# Pairing a minibinder with a strand edge of UPF0102 protein A2563_05175

An exposed β-strand edge offers backbone hydrogen bonds, but a partner strand must also suit the side chains around it. On this target, UPF0102 protein A2563_05175 from the Patescibacteria group, aromatic rings lie close to charged groups, so a binder has to cover nonpolar surface without stranding a charge. All structures and binding outcomes here are computed, not measured.

Target sequence: MTRQNKNLGDWGEAQACSFLERHGFKIIERNYHTTMGEIDVIATKGDDYYFVEVKTRKNSEFANDGSITYFKKRRMQKAVRAYCYARDVGNKSLILAGLIVEVKKIEGKLGFRFCVMS

Starting 84-residue minibinder: NEEEIRKEVKERIKKVLKELDEKIEEEEREGESSDPDVIKLLRRKKSLLRGLLEGEHIPVKVKVELTQYGDSYALWIYEEIDLD

This is the structural model for those sequences.
């Protein structure tokens, strides 16, 4: 890894999208901004919409659960409603998810922890 | 030996599918007290895992698990690949 730390987030989001695509998701939008909040990645699989919060971490094997639980925050739910209104998304399953991308430099590995909350 | 690892991954996915079935059955036994939204969400998690199980390319470094948070459930899918 040769990029600066702020570029790690952009690179990590690209890896998250690659993960989702390998698993049959179609990426619809990235970095959707509303006054209600941000949605990092919006993807579909079949008729289901997934609203994914992406976090990128280095060398952290033990910090996964606490980060994911905040995905139930009311702010993300409000952002999802704003998106669905703006894009006329109706009669679809709306799924909240988190995706942690972990760079394990010592091991030469890239880890993905995908959590489907709803 | 990858074939054996993929077989273990498929067996783990099937085990979580069985766990999801058991949770759905528990919720359905509540009768009028059952929450149809909970059942719907559990069925969606089953659908996601069945899609993974039926996929043509299951990564050898995949693990799945189901956890409970209060009255809700979270489905976790873990994957590890080479950093290159």

The binder's second strand and the following loop run along the target's edge. Binder Leu75, Ile77, Glu79, Ile81 and Leu83 form backbone hydrogen bonds with target Val116, Phe114, Phe112, Leu110 and Gly108, respectively. The binder's second helix rests alongside. This starting design is the initial running best.

## L41Y, Y69R, L75I

With L41Y, Y69R and L75I, the design ranks far lower than the start. Binder Leu41 originally rests against target Ser118, Tyr69 on the first strand grazes target Asp65, and Leu75 pairs with target Val116. The variant cannot be placed reliably, so its contacts offer no explanation.

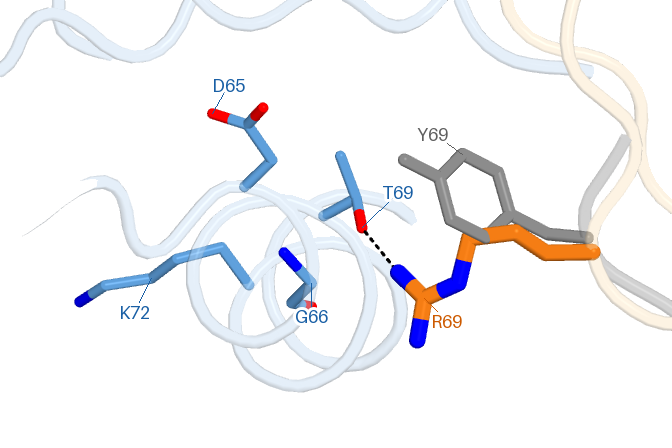
Y69R near target Asp65 and Lys72, with the old side chain gray, the new one orange and target residues blue. Only one of the repeated predictions is pictured each time, with dashes for its possible hydrogen bonds; the text counts only contacts that most of the models share.

## Y69D, A74I, E79Y

Y69D, A74I and E79Y are expected to hurt greatly. Binder Tyr69 and Ala74 touch the target only lightly, whereas Glu79 meets target Phe19, Arg22 and His23. Tyrosine cannot keep the salt bridge to that arginine, a possible cost, though no dependable pose confirms it.

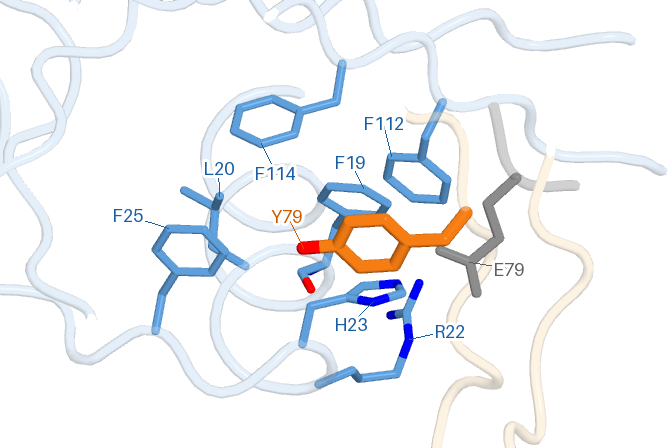
E79Y laid onto the earlier design's pose, near target Phe19, Arg22 and His23.

## K61E, W76E, E80I

The design carrying K61E, W76E and E80I is predicted to bind more weakly. In a binder loop, Glu61 removes a like-charge pairing with target Lys109. On the strand, Glu76 trades tryptophan's packing against target Ile68 and Cys115 for a salt bridge to target Arg113, while Ile80 loses the bridge to target Lys104. The losses apparently outweigh the gains.

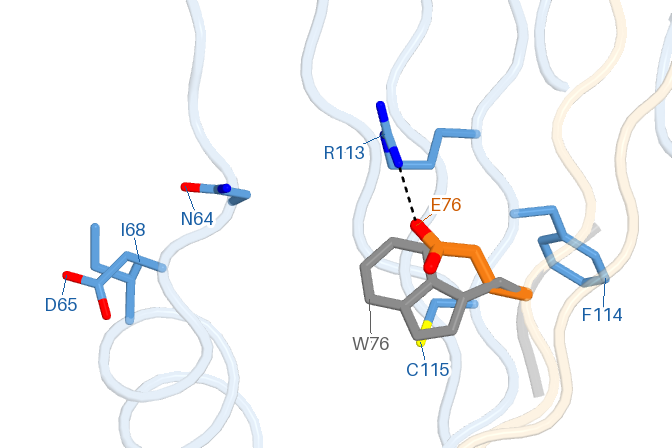
W76E near target Ile68, Arg113 and Cys115.

## L75W, I77W, E80L

L75W, I77W and E80L give a much poorer predicted binder, with no trustworthy placement. Binder Leu75 and Ile77 normally pair with target Val116 and Phe114. Two bulky indoles may crowd that pairing, and Leu80 cannot form a salt bridge with target Lys104.

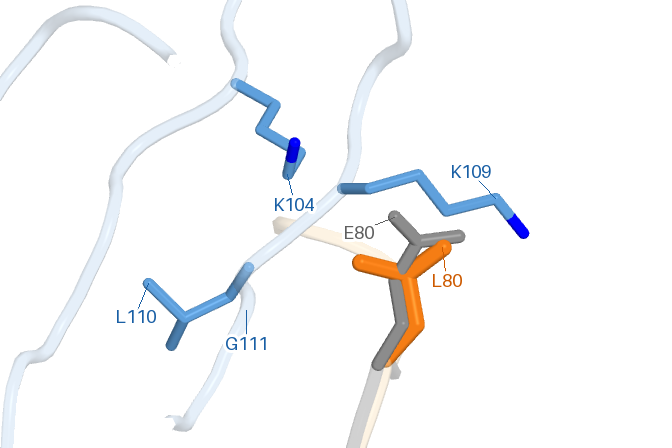
E80L beside target Lys104 and Lys109.

## S72N, L75K, I77T

Combining S72N, L75K and I77T ranks far lower, and the binding mode is unresolved. Binder Ser72 has no steady contact to lose. The other changes put polar side chains on the stretch paired with target Val116 and Phe114, plausibly weakening its nonpolar packing.

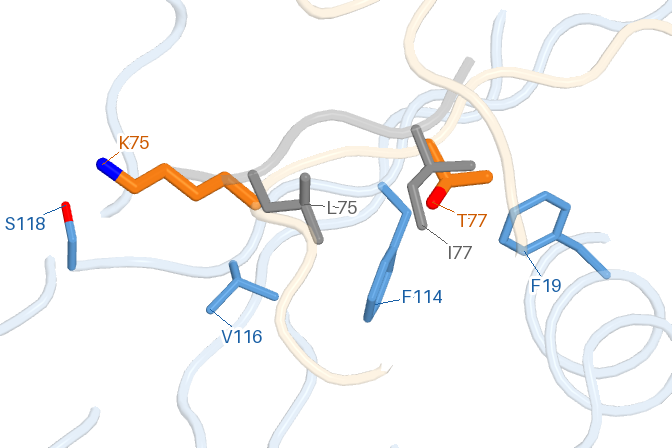
I77T and L75K near target Phe114 and Val116.

## L75N, Y78W, E80F

Predicted binding is much weaker with L75N, Y78W and E80F. In the running best, binder Leu75 pairs with target Val116, Tyr78 lies against target Arg113, and Glu80 bridges to target Lys104. Asparagine's low strand propensity and the lost charge could both matter, but there is no reliable complex to inspect.

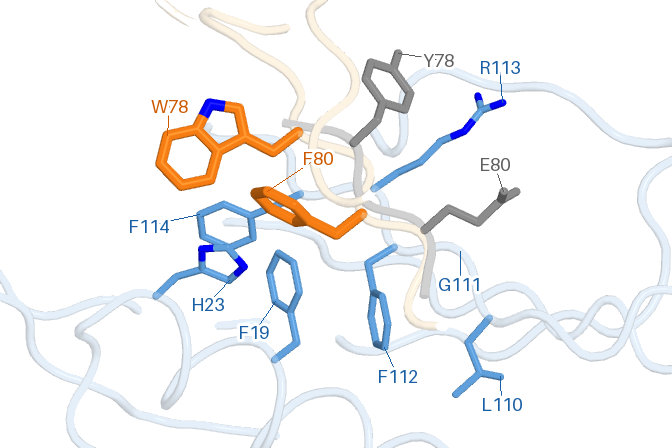
E80F and Y78W near target Gly111, Phe112 and Arg113.

## L48W, S72D, Y78F

L48W, S72D and Y78F are expected to hurt severely. Binder Leu48 fits against target Lys45 and Val116, where tryptophan may be too large. Phe78 removes only a hydroxyl beside target Arg113, and Ser72 has no regular partner. Without a credible pose, the cause stays open.

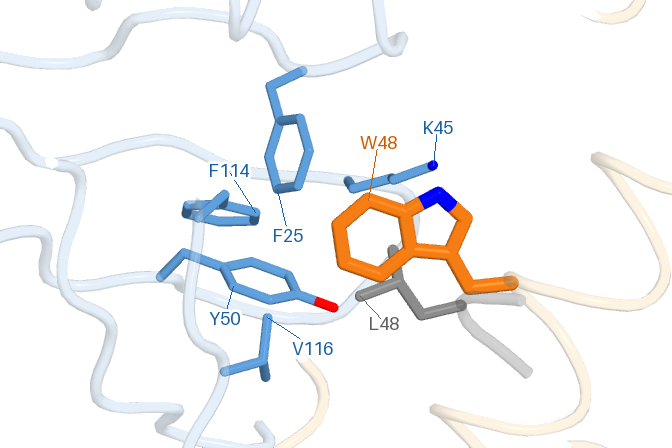
L48W among target Phe25, Lys45, Tyr50 and Val116.

## R44K, W76E, E80T

R44K, W76E and E80T leave the ranking about unchanged, so the start remains the running best. Binder Lys44 keeps the salt bridge to target Asp48 but drops the hydrogen bond to target Ser93. Binder Glu76 loses target Ile68, retains target Cys115 and bridges to target Arg113, which also gains a hydrogen bond from binder Tyr78. Thr80 gives up the bridge to target Lys104. These exchanges seem to cancel.

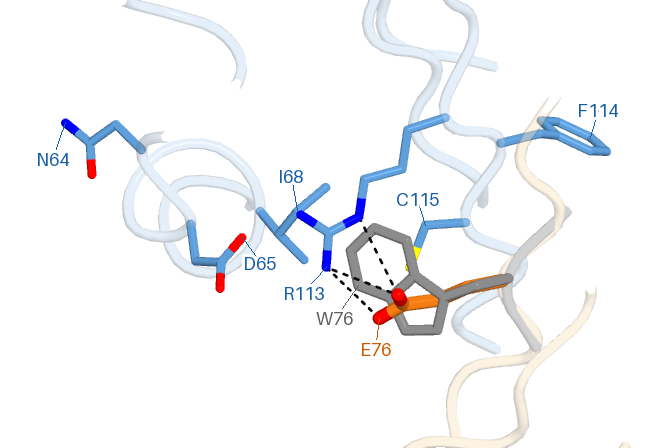
W76E with target Ile68, Arg113 and Cys115.

## G51E, Y78E, I81E

With G51E, Y78E and I81E, the design is predicted to bind more tightly and becomes the running best. Each new glutamate finds a positive partner. On the binder helix, Glu51 reaches target Lys45, where glycine made no steady contact. Binder Glu78 still lies against target Arg113 and adds a salt bridge to it. Binder Glu81 bridges to target Arg22 while keeping the backbone bond and the packing with target Leu110 and Phe112.

Binder Leu83 loses contact with target Trp11. Adding charge pairs while preserving the strand probably explains the net gain, though no single change can be credited.

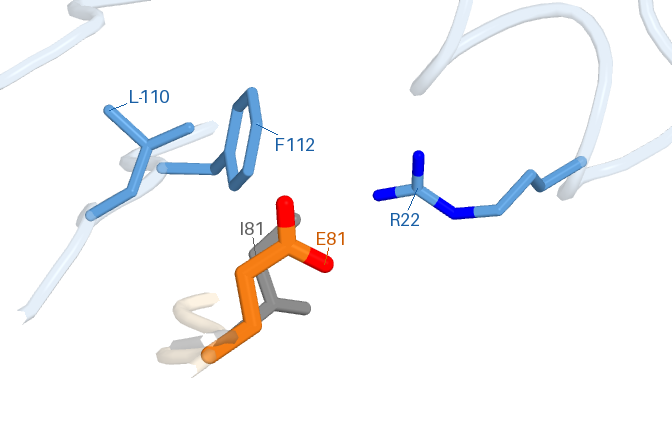
I81E beside target Arg22, Leu110 and Phe112.

## E51N, E80I, E81D

E51N, E80I and E81D rank far below the new running best and yield no dependable pose. Binder Asn51 and Ile80 lack the charges that paired with target Lys45 and Lys104. Asp81 remains acidic but may be too short to reach target Arg22.

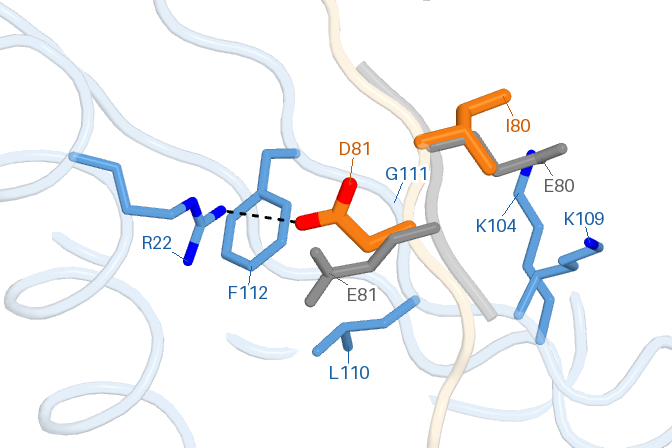
E81D and E80I near target Arg22, Lys104 and Lys109.

## A74R, E78Q, E79P

Introducing A74R, E78Q and E79P makes a far poorer predicted binder, whose position is uncertain. Binder Pro79 lacks an amide hydrogen, which likely disrupts pairing with target Phe112. Gln78 also removes the charge facing target Arg113, and Arg74 adds bulk where alanine only brushed the target.

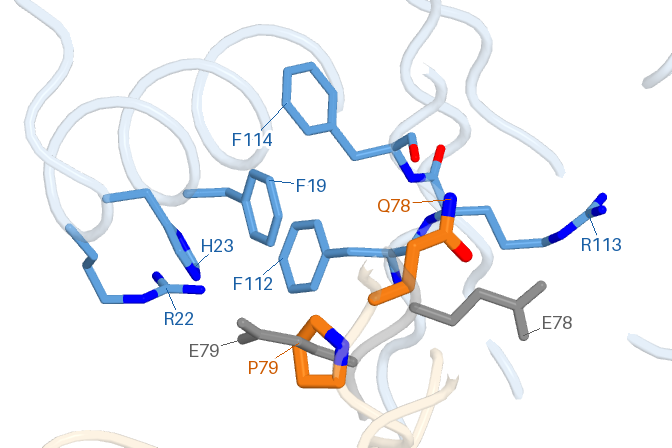
E79P and E78Q laid onto the earlier design's pose, near target Phe112 and Arg113.

## Y73L, I77V, E79Y

Y73L, I77V and E79Y are predicted to weaken binding sharply. The backbone bonds survive, but the shorter binder Val77 no longer packs against target Phe114. Binder Tyr79 touches target Phe19 and His23 without glutamate's hydrogen bond to the latter. Leu73 remains peripheral, and binder Leu48 loses target Lys45. Strand pairing alone appears insufficient.

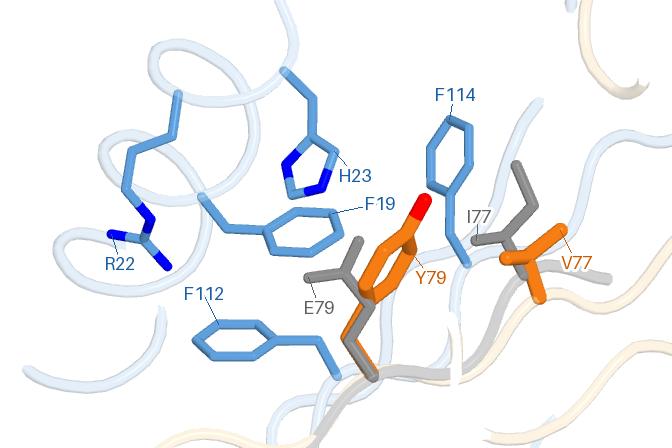
E79Y and I77V near target Phe19, His23 and Phe114.

## E32K, R44K, D84Q

The design with E32K, R44K and D84Q ranks higher, and all three changes join the running best. Binder Lys44 does what arginine did, bridging to target Asp48 and touching target Ile95. Loop positions 32 and 84 have no lasting target contact before or after. The contacts do not explain this gain.

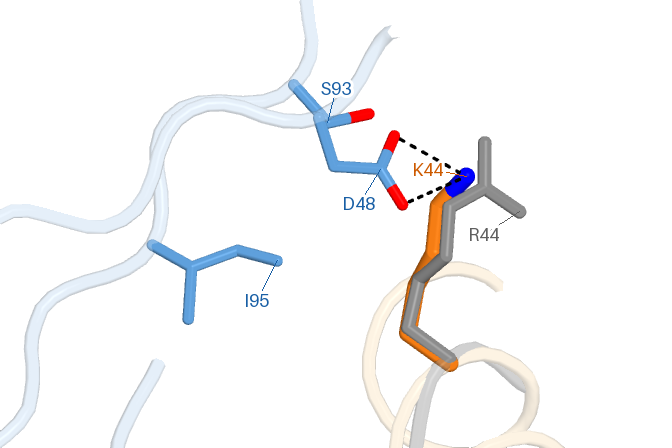
R44K near target Asp48, Ser93 and Ile95.

## K45Y, W76F, E81R

K45Y, W76F and E81R are expected to hurt. Binder Arg81 replaces the salt bridge to target Arg22 with neighbouring positive charges, a likely penalty. Binder Tyr45 shifts a hydrogen bond from the backbone of target Met117 to that of Val116. Binder Phe76 keeps target Cys115 but exchanges target Thr69 for Arg113, and binder Leu48 loses target Phe25.

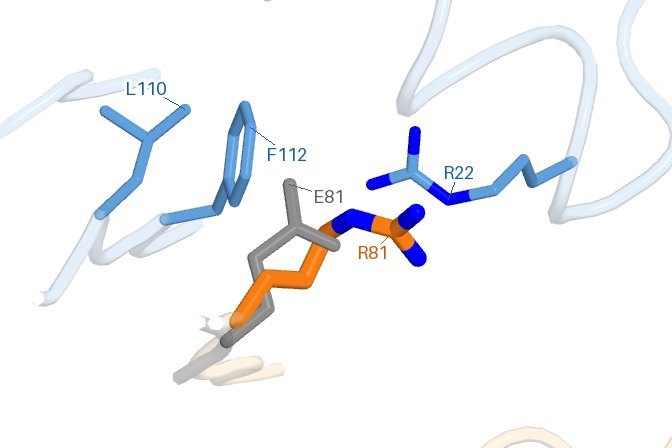
E81R beside target Arg22, Leu110 and Phe112.

## L41T, W76F, E79R

Together, L41T, W76F and E79R rank much lower, with no convincing complex. The first two shrink binder side chains that rest on target Ser118, Thr69 and Cys115. Binder Arg79 replaces the glutamate hydrogen-bonded to target His23 and might be repelled by nearby target Arg22.

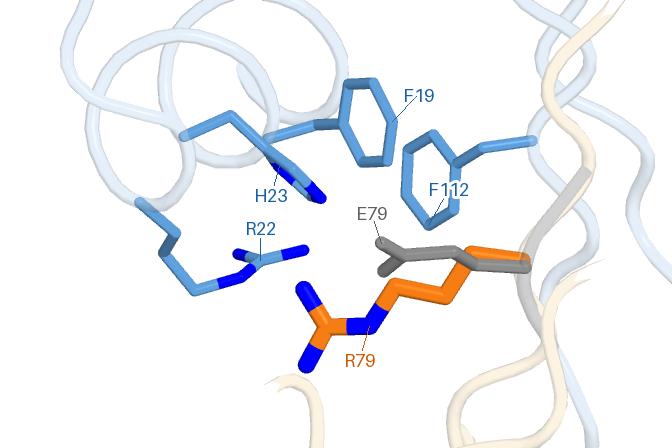
E79R near target Phe19, Arg22 and His23.

## L41V, E79A, L83P

After L41V, E79A and L83P, the design is predicted to bind far more weakly. Binder Val41 still touches target Ser118. Ala79 keeps its backbone bond but loses target Phe19 and His23, while Pro83 loses target Trp11 and the backbone bond to target Gly108. Binder Lys45, Leu48 and Ile77 also shed contacts, suggesting a broad loosening.

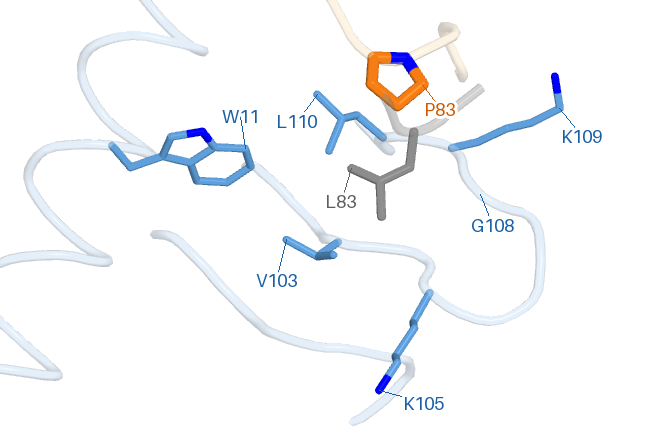
L83P near target Trp11, Gly108 and Lys109.

## L41F, I77P, E78D

L41F, I77P and E78D produce a much poorer predicted binder that cannot be positioned with confidence. Binder Pro77 cannot donate a backbone hydrogen bond and probably disturbs pairing with target Phe114. The shorter acid facing target Arg113 and the larger group beside target Ser118 may contribute.

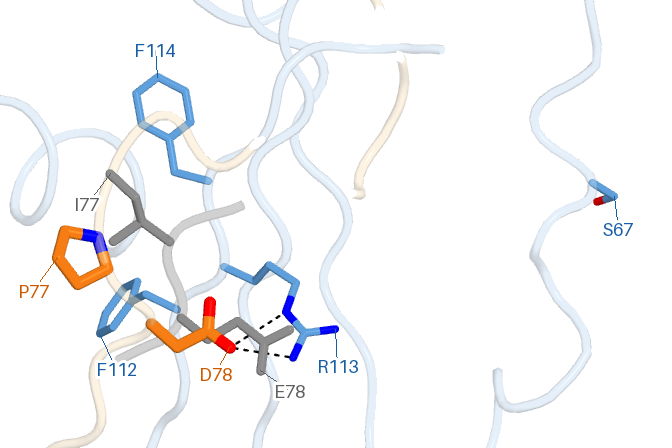
E78D and I77P near target Arg113 and Phe114.

## S72R, I77Y, E78Y

With S72R, I77Y and E78Y, the design ranks far lower. Binder Tyr77 keeps target Phe114 and adds target Phe19 and His23, and Tyr78 gains packing and a hydrogen bond to target Lys104. However, the salt bridge to target Arg113 disappears, binder Arg72 brings like charge near target Lys73, and the helix loses target Met117 and Phe25. Extra aromatic contact apparently does not compensate.

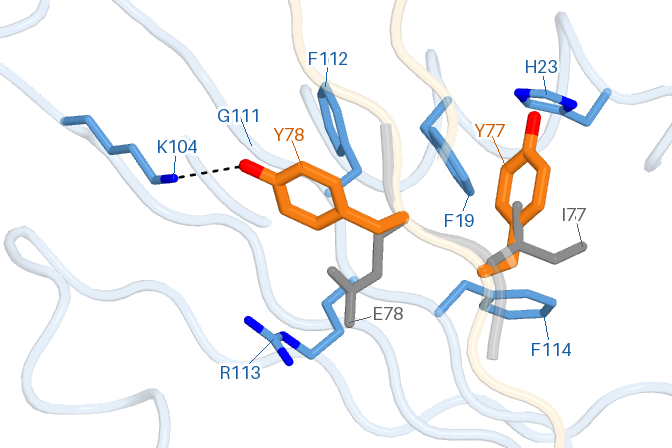
I77Y and E78Y among target Phe19, His23, Lys104 and Arg113.

## K44R, Y73W, L83F

K44R, Y73W and L83F are predicted to weaken binding. Binder Trp73 gains a backbone bond to target Ser118, and Phe83 adds target Leu110 to leucine's contacts. Binder Arg44 keeps the bridge to target Asp48 but loses target Ile95. With contacts mostly gained, the decline has no clear structural explanation.

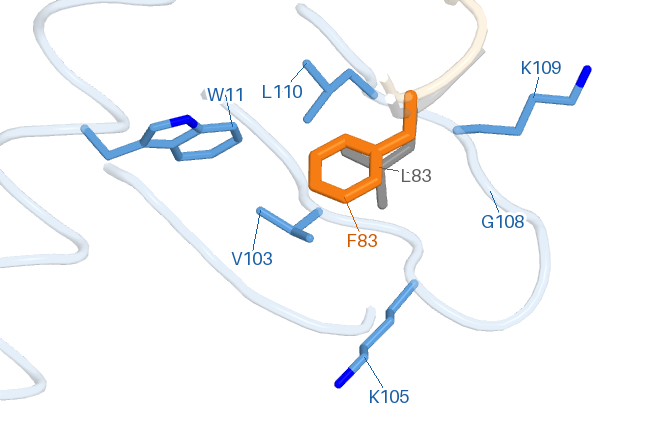
L83F near target Trp11, Lys109 and Leu110.

## The resulting design

The overall best carries G51E, Y78E and I81E together with E32K, R44K and D84Q. It ranks far higher than the start, and its interface is confidently predicted.

Final sequence: NEEEIRKEVKERIKKVLKELDEKIEEEEREGKSSDPDVIKLLRKKKSLLRELLEGEHIPVKVKVELTQYGDSYALWIEEEEDLQ

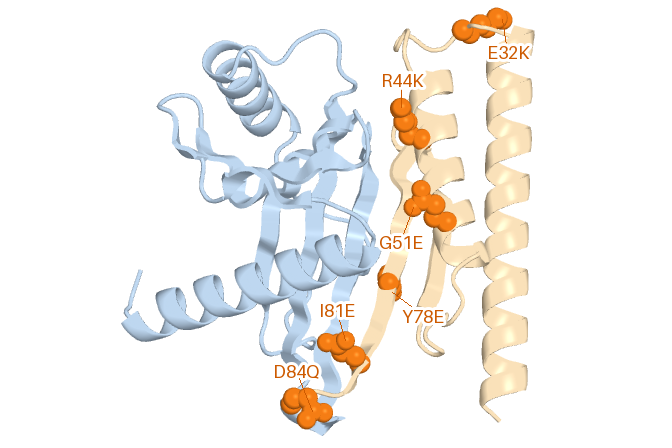
The whole final complex, with the target pale blue, the binder pale orange and side chains that differ from the start as orange spheres.

## What this target wants from a binder

The predictions favor unbroken backbone pairing through binder positions 75, 77, 79, 81 and 83. Nonpolar side chains support it: Ile77 on target Phe114, Trp76 on target Cys115, Leu83 on target Trp11, and helix residue Leu48 on target Phe25 and Tyr50.

Around this core, they favor acids facing the target's basic residues. Binder Glu51, Glu78, Glu80, Glu81 and Asp82 pair with target Lys45, Arg113, Lys104, Arg22 and Lys109, respectively. Binder Glu79 hydrogen-bonds to target His23, and binder Lys44 supplies a positive charge for target Asp48.

The predictions disfavor designs with proline in the paired segment, positive charge near target Arg22, or replacements for binder Leu75, Ile77 or Glu79. Designs with larger aromatic side chains rank lower even when they add contacts. Because the changes come in groups, each positional preference remains an inference.